Scientist: The target is the bacterial regulatory protein of adaptative response.

Target sequence: MMKKLTPSVAMSEHQALYAALSARDRKFDGRFFVGVSSTGIYCRPVCSARTPKSENCSFYPSAAAAELAGFRPA

Starting minibinder: SIRDDMSFPLVVLELFLEFVEKAGGDPKLIKELKALIKELEKDQKEGRYTKETVRKIRKAYKILAELTGEPSISELGERAERIMWPEIAKNQ

Backbone model:
Amino acid sequence: MMKKLTPSVAMSEHQALYAALSARDRKFDGRFFVGVSSTGIYCRPVCSARTPKSENCSFYPSAAAAELAGFRPA
Amino acid sequence: SIRDDMSFPLVVLELFLEFVEKAGGDPKLIKELKALIKELEKDQKEGRYTKETVRKIRKAYKILAELTGEPSISELGERAERIMWPEIAKNQ
Repeated sequence: MMKKLTPSVAMSEHQALYAALSARDRKFDGRFFVGVSSTGIYCRPVCSARTPKSENCSFYPSAAAAELAGFRPA
Repeated sequence: SIRDDMSFPLVVLELFLEFVEKAGGDPKLIKELKALIKELEKDQKEGRYTKETVRKIRKAYKILAELTGEPSISELGERAERIMWPEIAKNQ
């Protein structure tokens, strides 16, 4: 495995938001919401549930946007 | 809404700022990025969605691309412009 040296760090928008969710960063509470495709729920980035898999996450600027996308509140 | 359309790029800028500060990025560029983010936060708070607002978003993402060495980050600013511009043009 040649993993080392200089893997391209492609910091995408999704990766940045997922990192904030994973860290439960209180600075962003109320500033974005995560929709979890496996459960159909959305919550705030500080929600106490286990961190979902990244591929199951979508991110929204508001609860209203998450609801329009078909998610229910946690 | 135009507020939601600006909210994501601004949150993402703030997230990237935290990353580049912890990584020890160029302090001159970090200072410029912080100044732009403060101006953009004020624009959003006052509901100021103008051509200048979009220009500042694009500039902030270009600085971030330079800080990270990842040119594709500039595309996030261009996307924000494409999303926000139609509504801004209606109010000009």

All structures and binding effects discussed here are computed predictions rather than measurements.

Which label fits the binder mutation F8V: beneficial, detrimental or neutral?

Colleague: Neutral, by prediction. In binder helix 1, F8 lies against target F59, Y60 and P61. The smaller valine keeps only P61, but binder V11 picks up target F32, which may compensate. The starting design remains our reference, the best so far, on which each variant is built.

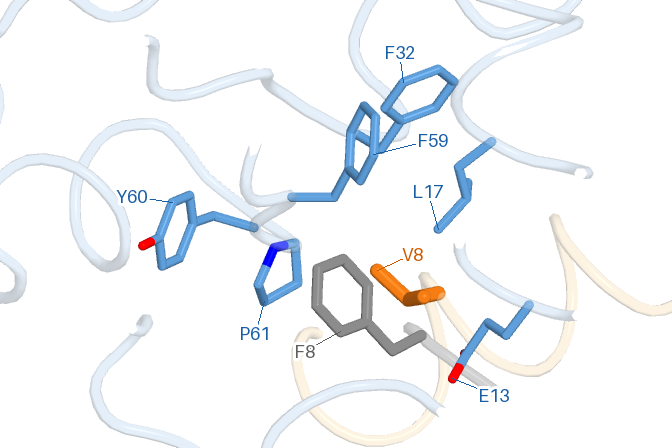
F8V is shown near target F59, Y60 and P61, with the old side chain gray, the new one orange and target residues blue. Here and below, any dashes link polar atoms that lie close in one sampled model; some don't hold up in repeat predictions, and the text doesn't count them.

Scientist: Is D4E/R79S bad news for binding?

Colleague: Yes, predicted binding suffers. Binder D4, in helix 1, rests on target P61, while binder R79, in helix 4, forms a salt bridge with target E13. The variant has no reliable placement on the target. Serine cannot supply that charge pairing, a plausible cause, though D4E may contribute. Neither is kept.

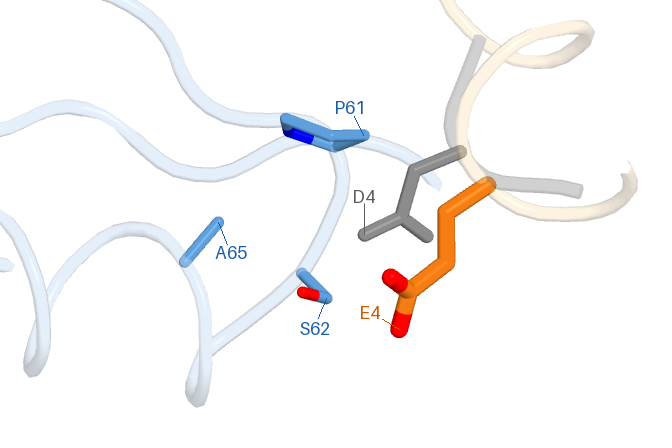
D4E is shown near target P61, S62 and A65, with the variant overlaid on the reference pose.

Scientist: How would you classify F8Y/E70A for affinity?

Colleague: Strongly affinity-reducing, as modelled, so the reference stays. Tyrosine adds a hydroxyl where binder F8 meets target F59, Y60 and P61. Alanine removes a binder loop charge that only grazes target S8, V9 and A10. The new binding arrangement is uncertain, and neither mutation can be singled out.

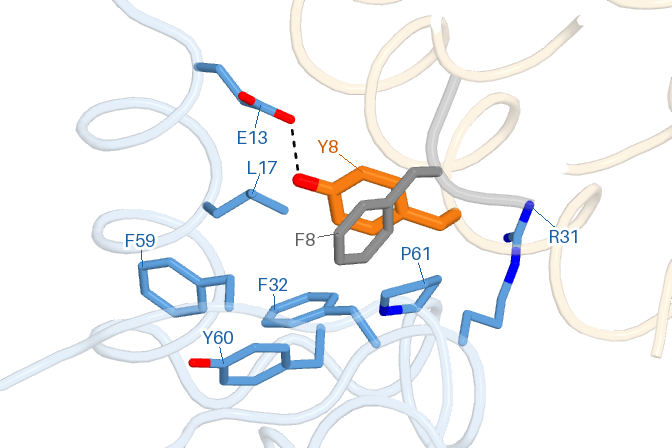
F8Y is shown among target L17, F32, F59, Y60 and P61.

Scientist: Does R79F alone impair binding?

Colleague: Yes, predicted binding is severely impaired, and no convincing complex emerges. An aromatic ring cannot replace the salt bridge to target E13, which suggests that a positive partner for that glutamate matters. The reference keeps R79.

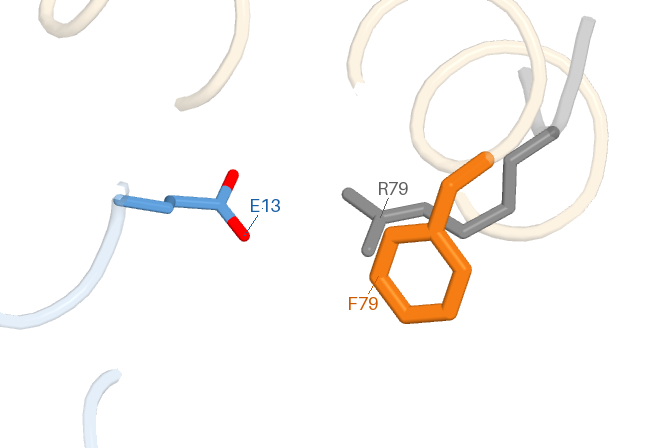
R79F is shown beside target E13.

Scientist: Is F16L/E70Q beneficial, detrimental or neutral?

Colleague: Neutral in the predictions. Leucine at binder position 16, in helix 1, touches target M11 and A16 as phenylalanine does, so the ring seems dispensable. Binder Q70 settles against target V9, which the glutamate only brushes. Binder F8 gains target F32, while binder D4 loses target P61. The reference is unchanged.

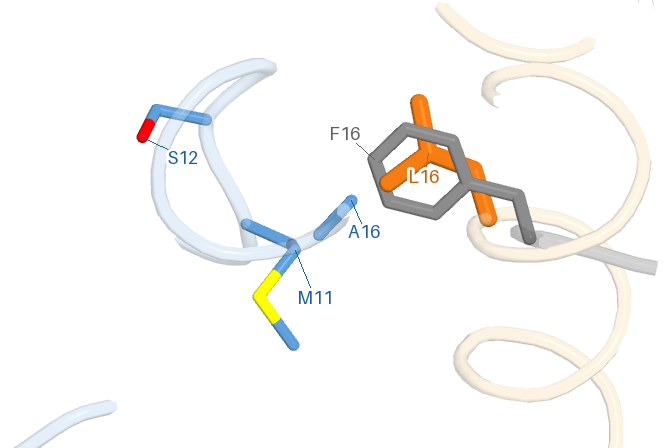
F16L is shown with target M11, S12 and A16.

Scientist: Frankly, does E14T/L15S hurt?

Colleague: Yes, binding is expected to suffer, and the pair is dropped. In helix 1, binder E14 touches target F28 and pairs with target R31, while binder L15 nestles among target A16, L17, A20 and F28. The variant cannot be placed confidently. A small polar serine probably fills that nonpolar patch poorly, but its effect is not separated from that of E14T.

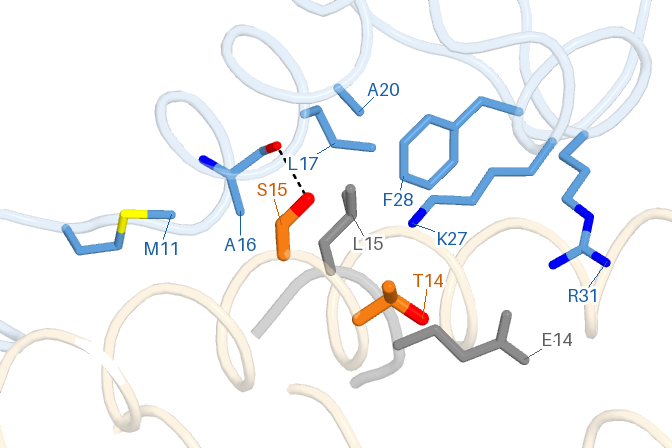
E14T/L15S is shown with target A16, L17, A20, F28 and R31.

Scientist: Is E14R affinity-enhancing, affinity-reducing or neutral?

Colleague: Affinity-reducing, by a large predicted margin. A positive side chain replaces the negative one beside target R31, turning a salt bridge into a possible repulsion. That is an inference, since the new contacts are unresolved. The reference stands.

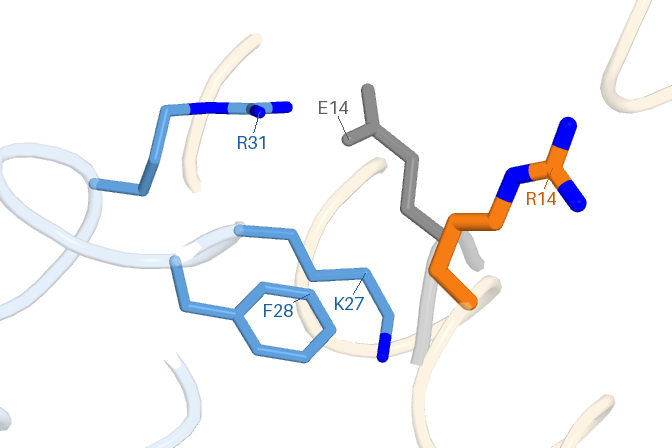
E14R is shown near target K27, F28 and R31.

Scientist: Does L10D/F16S impair binding?

Colleague: Yes, modelled binding is impaired, with no dependable bound structure. Binder L10, in helix 1, only skims target R31, whereas binder F16 covers target M11 and A16. Both become polar, which could cost nonpolar packing at the interface or within the binder. Neither is carried forward.

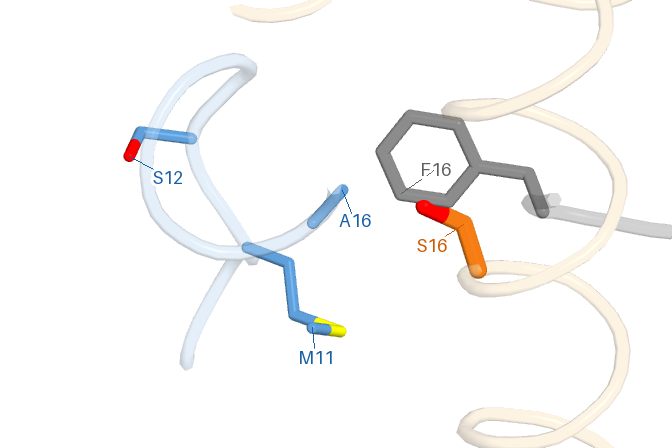
F16S is shown with target M11, S12 and A16.

Scientist: What label goes on E70R/R79H?

Colleague: Detrimental, and heavily so in the predictions. The binder loop reverses a charge near target S8, V9 and A10, while a shorter, mostly uncharged histidine replaces the partner of target E13. How this variant would sit is unclear. Losing the salt bridge would fit the R79F result, though E70R may add harm. The reference holds.

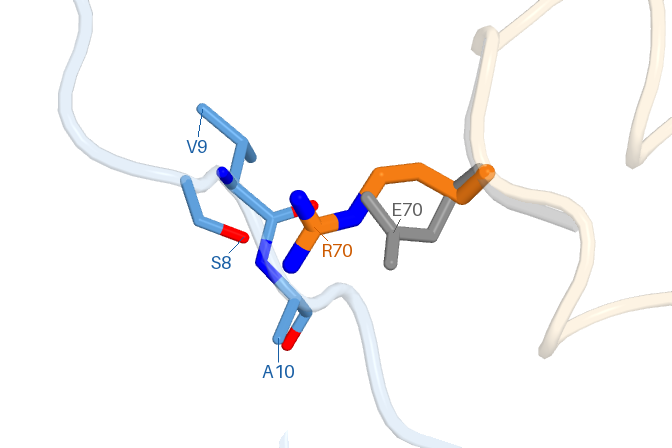
E70R is shown near target S8, V9 and A10, with the variant overlaid on the reference pose.

Scientist: Is E70L/I73Q bad news?

Colleague: Yes, computed binding suffers, so both are left behind. Binder E70 has only glancing contact with target S8, V9 and A10, as does binder I73, in helix 4, with target M11. The variant yields no trustworthy pose, and those faint contacts do not explain the loss.

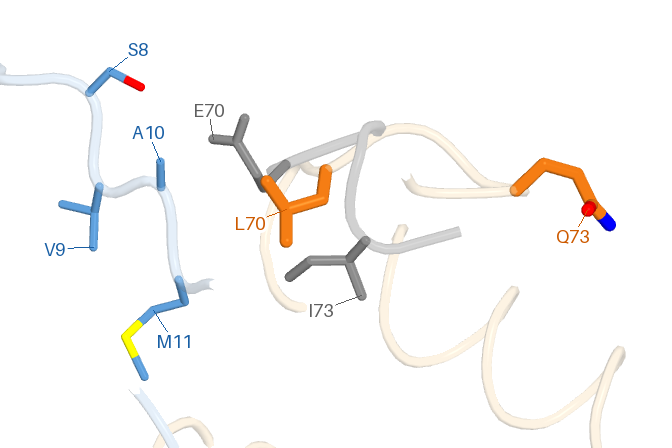
E70L/I73Q is shown near target S8, V9, A10 and M11, with the variant overlaid on the reference pose.

Scientist: How does Q44L classify?

Colleague: Affinity-enhancing, as predicted, and it becomes the reference. Position 44, in binder helix 2, makes no lasting target contact with either side chain. Elsewhere, binder D4 gains target S62, and binder F8 and V11 both gain target F32. Leucine may help settle the helices against each other, but the contacts do not establish how it acts.

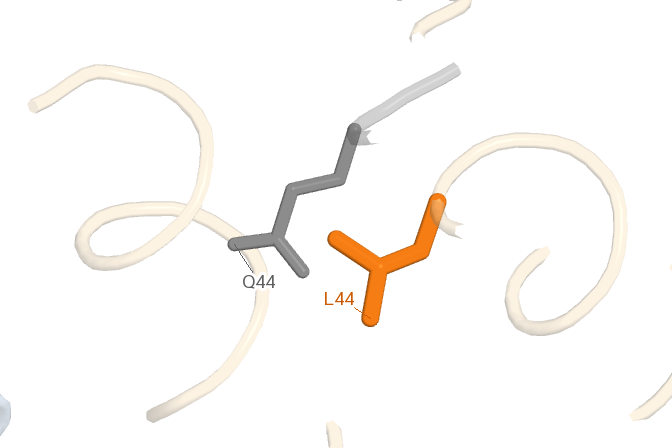
Q44L is shown with no target residue close enough to draw.

Scientist: Does V11F/L15I impair binding relative to this reference?

Colleague: Yes, it is predicted to. In helix 1, binder F11 keeps valine's contacts with target F28, R31 and F32 and adds target L17. Binder I15 holds target A16 and A20 but lets go of L17 and F28. Binder D4 also loses target S62, and binder E14 loses target F28. The larger ring, the differently branched isoleucine or both may disturb the helix's fit. Neither is kept.

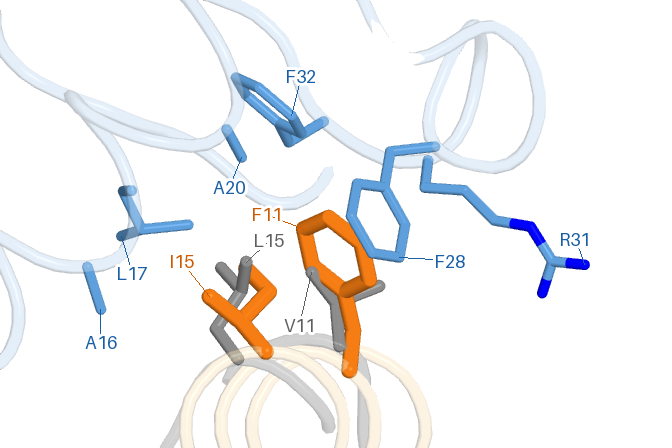
V11F/L15I is shown among target A16, L17, A20, F28, R31 and F32.

Scientist: Choose a label for E14I/F16M.

Colleague: Beneficial, by prediction, and both join Q44L in the reference. Binder I14 still lies on target F28 but gives up the salt bridge to target R31, which now pairs with binder E41 from helix 2. Binder F16 meets target M11, S12 and E13 in the previous reference, and methionine keeps the first two. Nonpolar cover for F28 with a replacement partner for R31 may explain the gain, but neither mutation is tested alone.

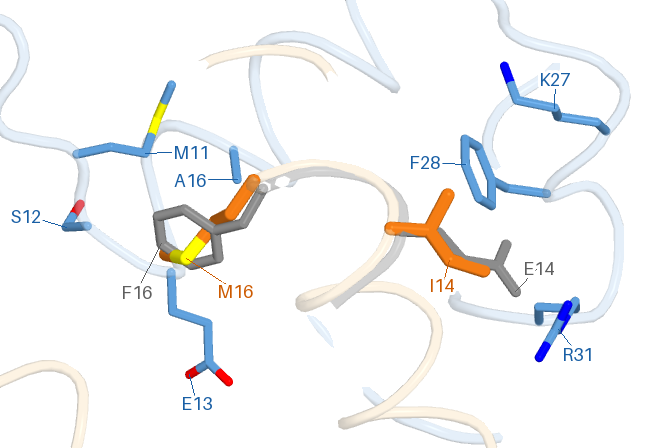
E14I/F16M is shown with target M11, S12, E13, F28 and R31.

Scientist: Plainly, is F19E bad for binding?

Colleague: No, the predicted news is neutral. Binder position 19, in helix 1, touches target M11 as either phenylalanine or glutamate, and binder D4 gains target P61. Perhaps glutamate's carbon stem provides the contact while its charge stays in water. The reference keeps F19.

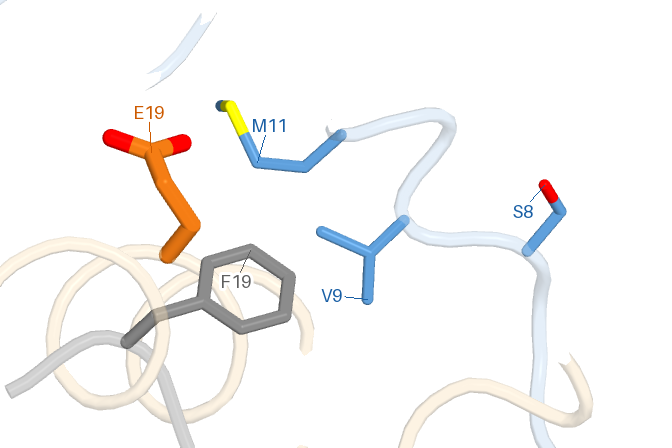
F19E is shown near target S8, V9 and M11.

Scientist: Which affinity class does A23Q/L67V fall into?

Colleague: Affinity-enhancing, as modelled, making this the new reference. Neither binder A23, in helix 1, nor binder L67, in helix 3, has a steady target contact beforehand. The longer Q23 reaches target V9, which V67 just brushes. Binder T68 gains target A10, and binder M16 gains target E13. Fuller coverage of the target loop around V9 may be the benefit, with the credit belonging to the pair.

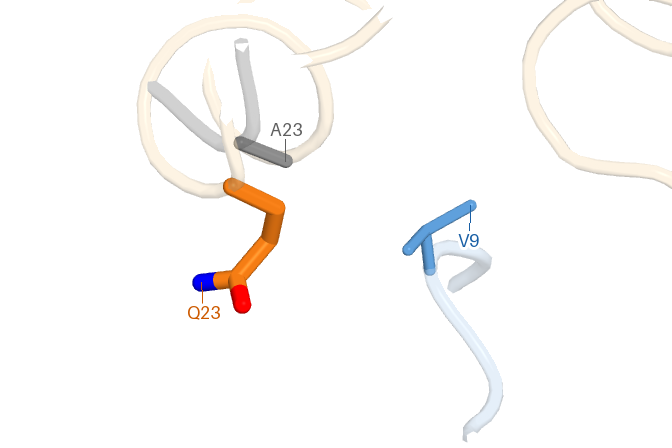
A23Q is shown beside target V9.

Scientist: Does L15Y impair binding?

Colleague: Yes, predicted binding is greatly impaired. Tyrosine keeps target A16, A20 and F28, adds target A19 and hydrogen-bonds to target D25, but loses target L17. Binder V11 gains target F32, and binder M16 gains target M11. Despite these additions, the ring seems a poorer fit for the patch that leucine occupies. The reference retains L15.

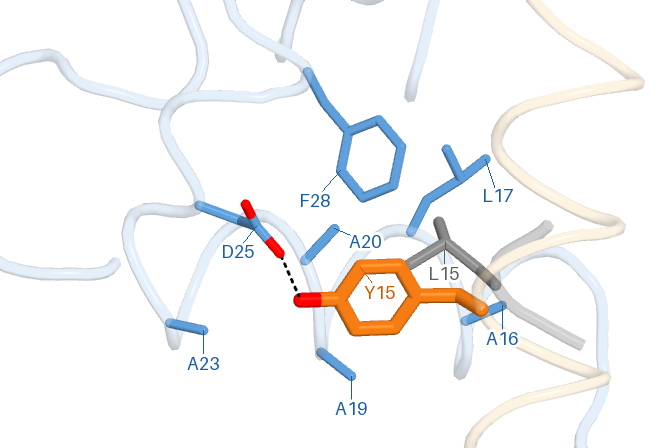
L15Y is shown among target A16, L17, A19, A20, D25 and F28.

Scientist: Is F8Y/L15Y beneficial, detrimental or neutral?

Colleague: Very detrimental in the predictions, and not adopted. Binder Y8 keeps phenylalanine's contacts with target L17, F32, F59, Y60 and P61. Binder Y15 again trades target L17 for A19, here without the hydrogen bond. Binder S7 gains packing against target R31, and binder E18 no longer sits close to the like-charged target D25. L15Y alone causes a large loss, so the role of F8Y remains unclear.

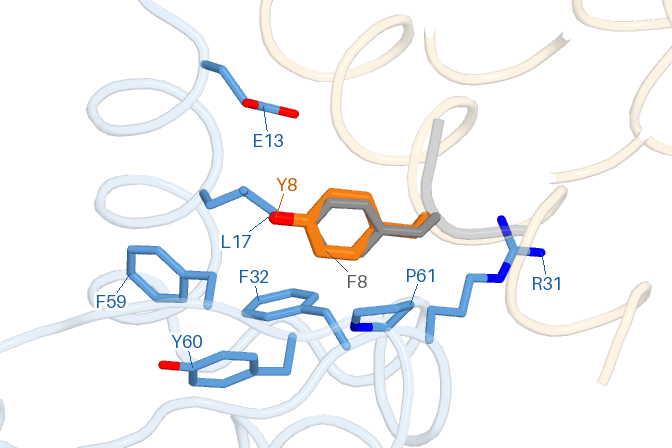
F8Y is shown with target L17, F32, F59, Y60 and P61.

Scientist: Is L15Y/E70V bad news for binding?

Colleague: Yes, expected binding suffers badly, and the reference stays. Binder Y15 once more swaps target L17 for A19 and hydrogen-bonds to target D25. Binder E70 rests on target A10, whereas valine only grazes target S8 and A10. Binder V11 gains target F32, and binder M16 exchanges target E13 for M11. The tyrosine could account for the loss, and E70V does not rescue it.

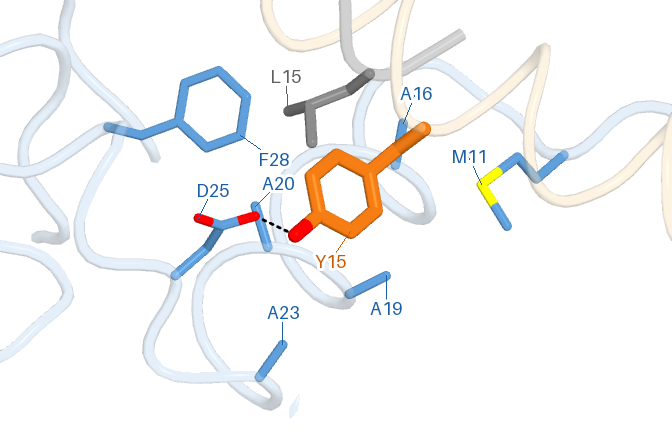
L15Y is shown near target A16, A19, A20, D25 and F28.

Scientist: Which design comes out best overall?

Colleague: The one carrying E14I/F16M/A23Q/Q44L/L67V. It is predicted to bind far better than the start, with a confidently modelled interface.

Final sequence: SIRDDMSFPLVVLILMLEFVEKQGGDPKLIKELKALIKELEKDLKEGRYTKETVRKIRKAYKILAEVTGEPSISELGERAERIMWPEIAKNQ

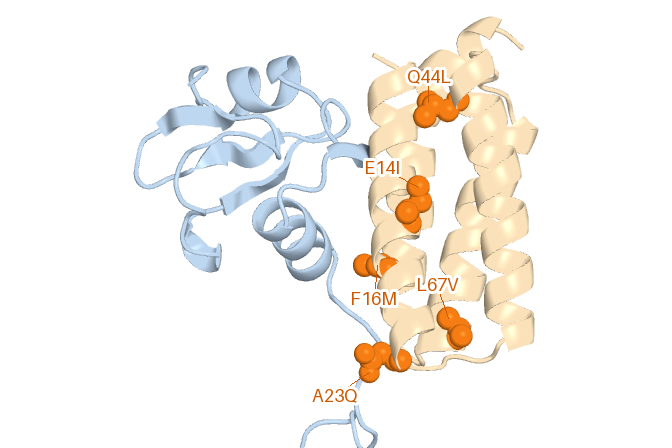
The final complex is shown with the target pale blue, the binder pale orange and the side chains that differ from the start as orange spheres.

Scientist: What does this target want from a binder?

Colleague: The predictions favor a largely nonpolar face on helix 1. Binder F8 lies against target L17, F32, F59, Y60 and P61, although valine is tolerated in the starting design. Binder V11 and I14 cover target F28, and binder V12 meets target E13 and L17. Position 15 favors leucine, which reaches target A16, L17, A20 and F28 together, while position 16 accepts phenylalanine, leucine or methionine.

Around that face, they favor complementary charges: binder R79 with target E13, binder E18 with target K27, and an acidic partner for target R31, whether binder E14 or E41. The best design also covers target V9 and A10 through binder F19, Q23, T68 and E70, and benefits from leucine at position 44, outside the interface.

They argue most clearly against arginine at binder position 14, tyrosine at 15 and giving up R79. Serine at 15 or 16 and the V11F/L15I pair also look unfavorable, though that evidence comes from combined mutations. Extra contacts, even a hydrogen bond, do not appear to make up for a side chain of the wrong shape.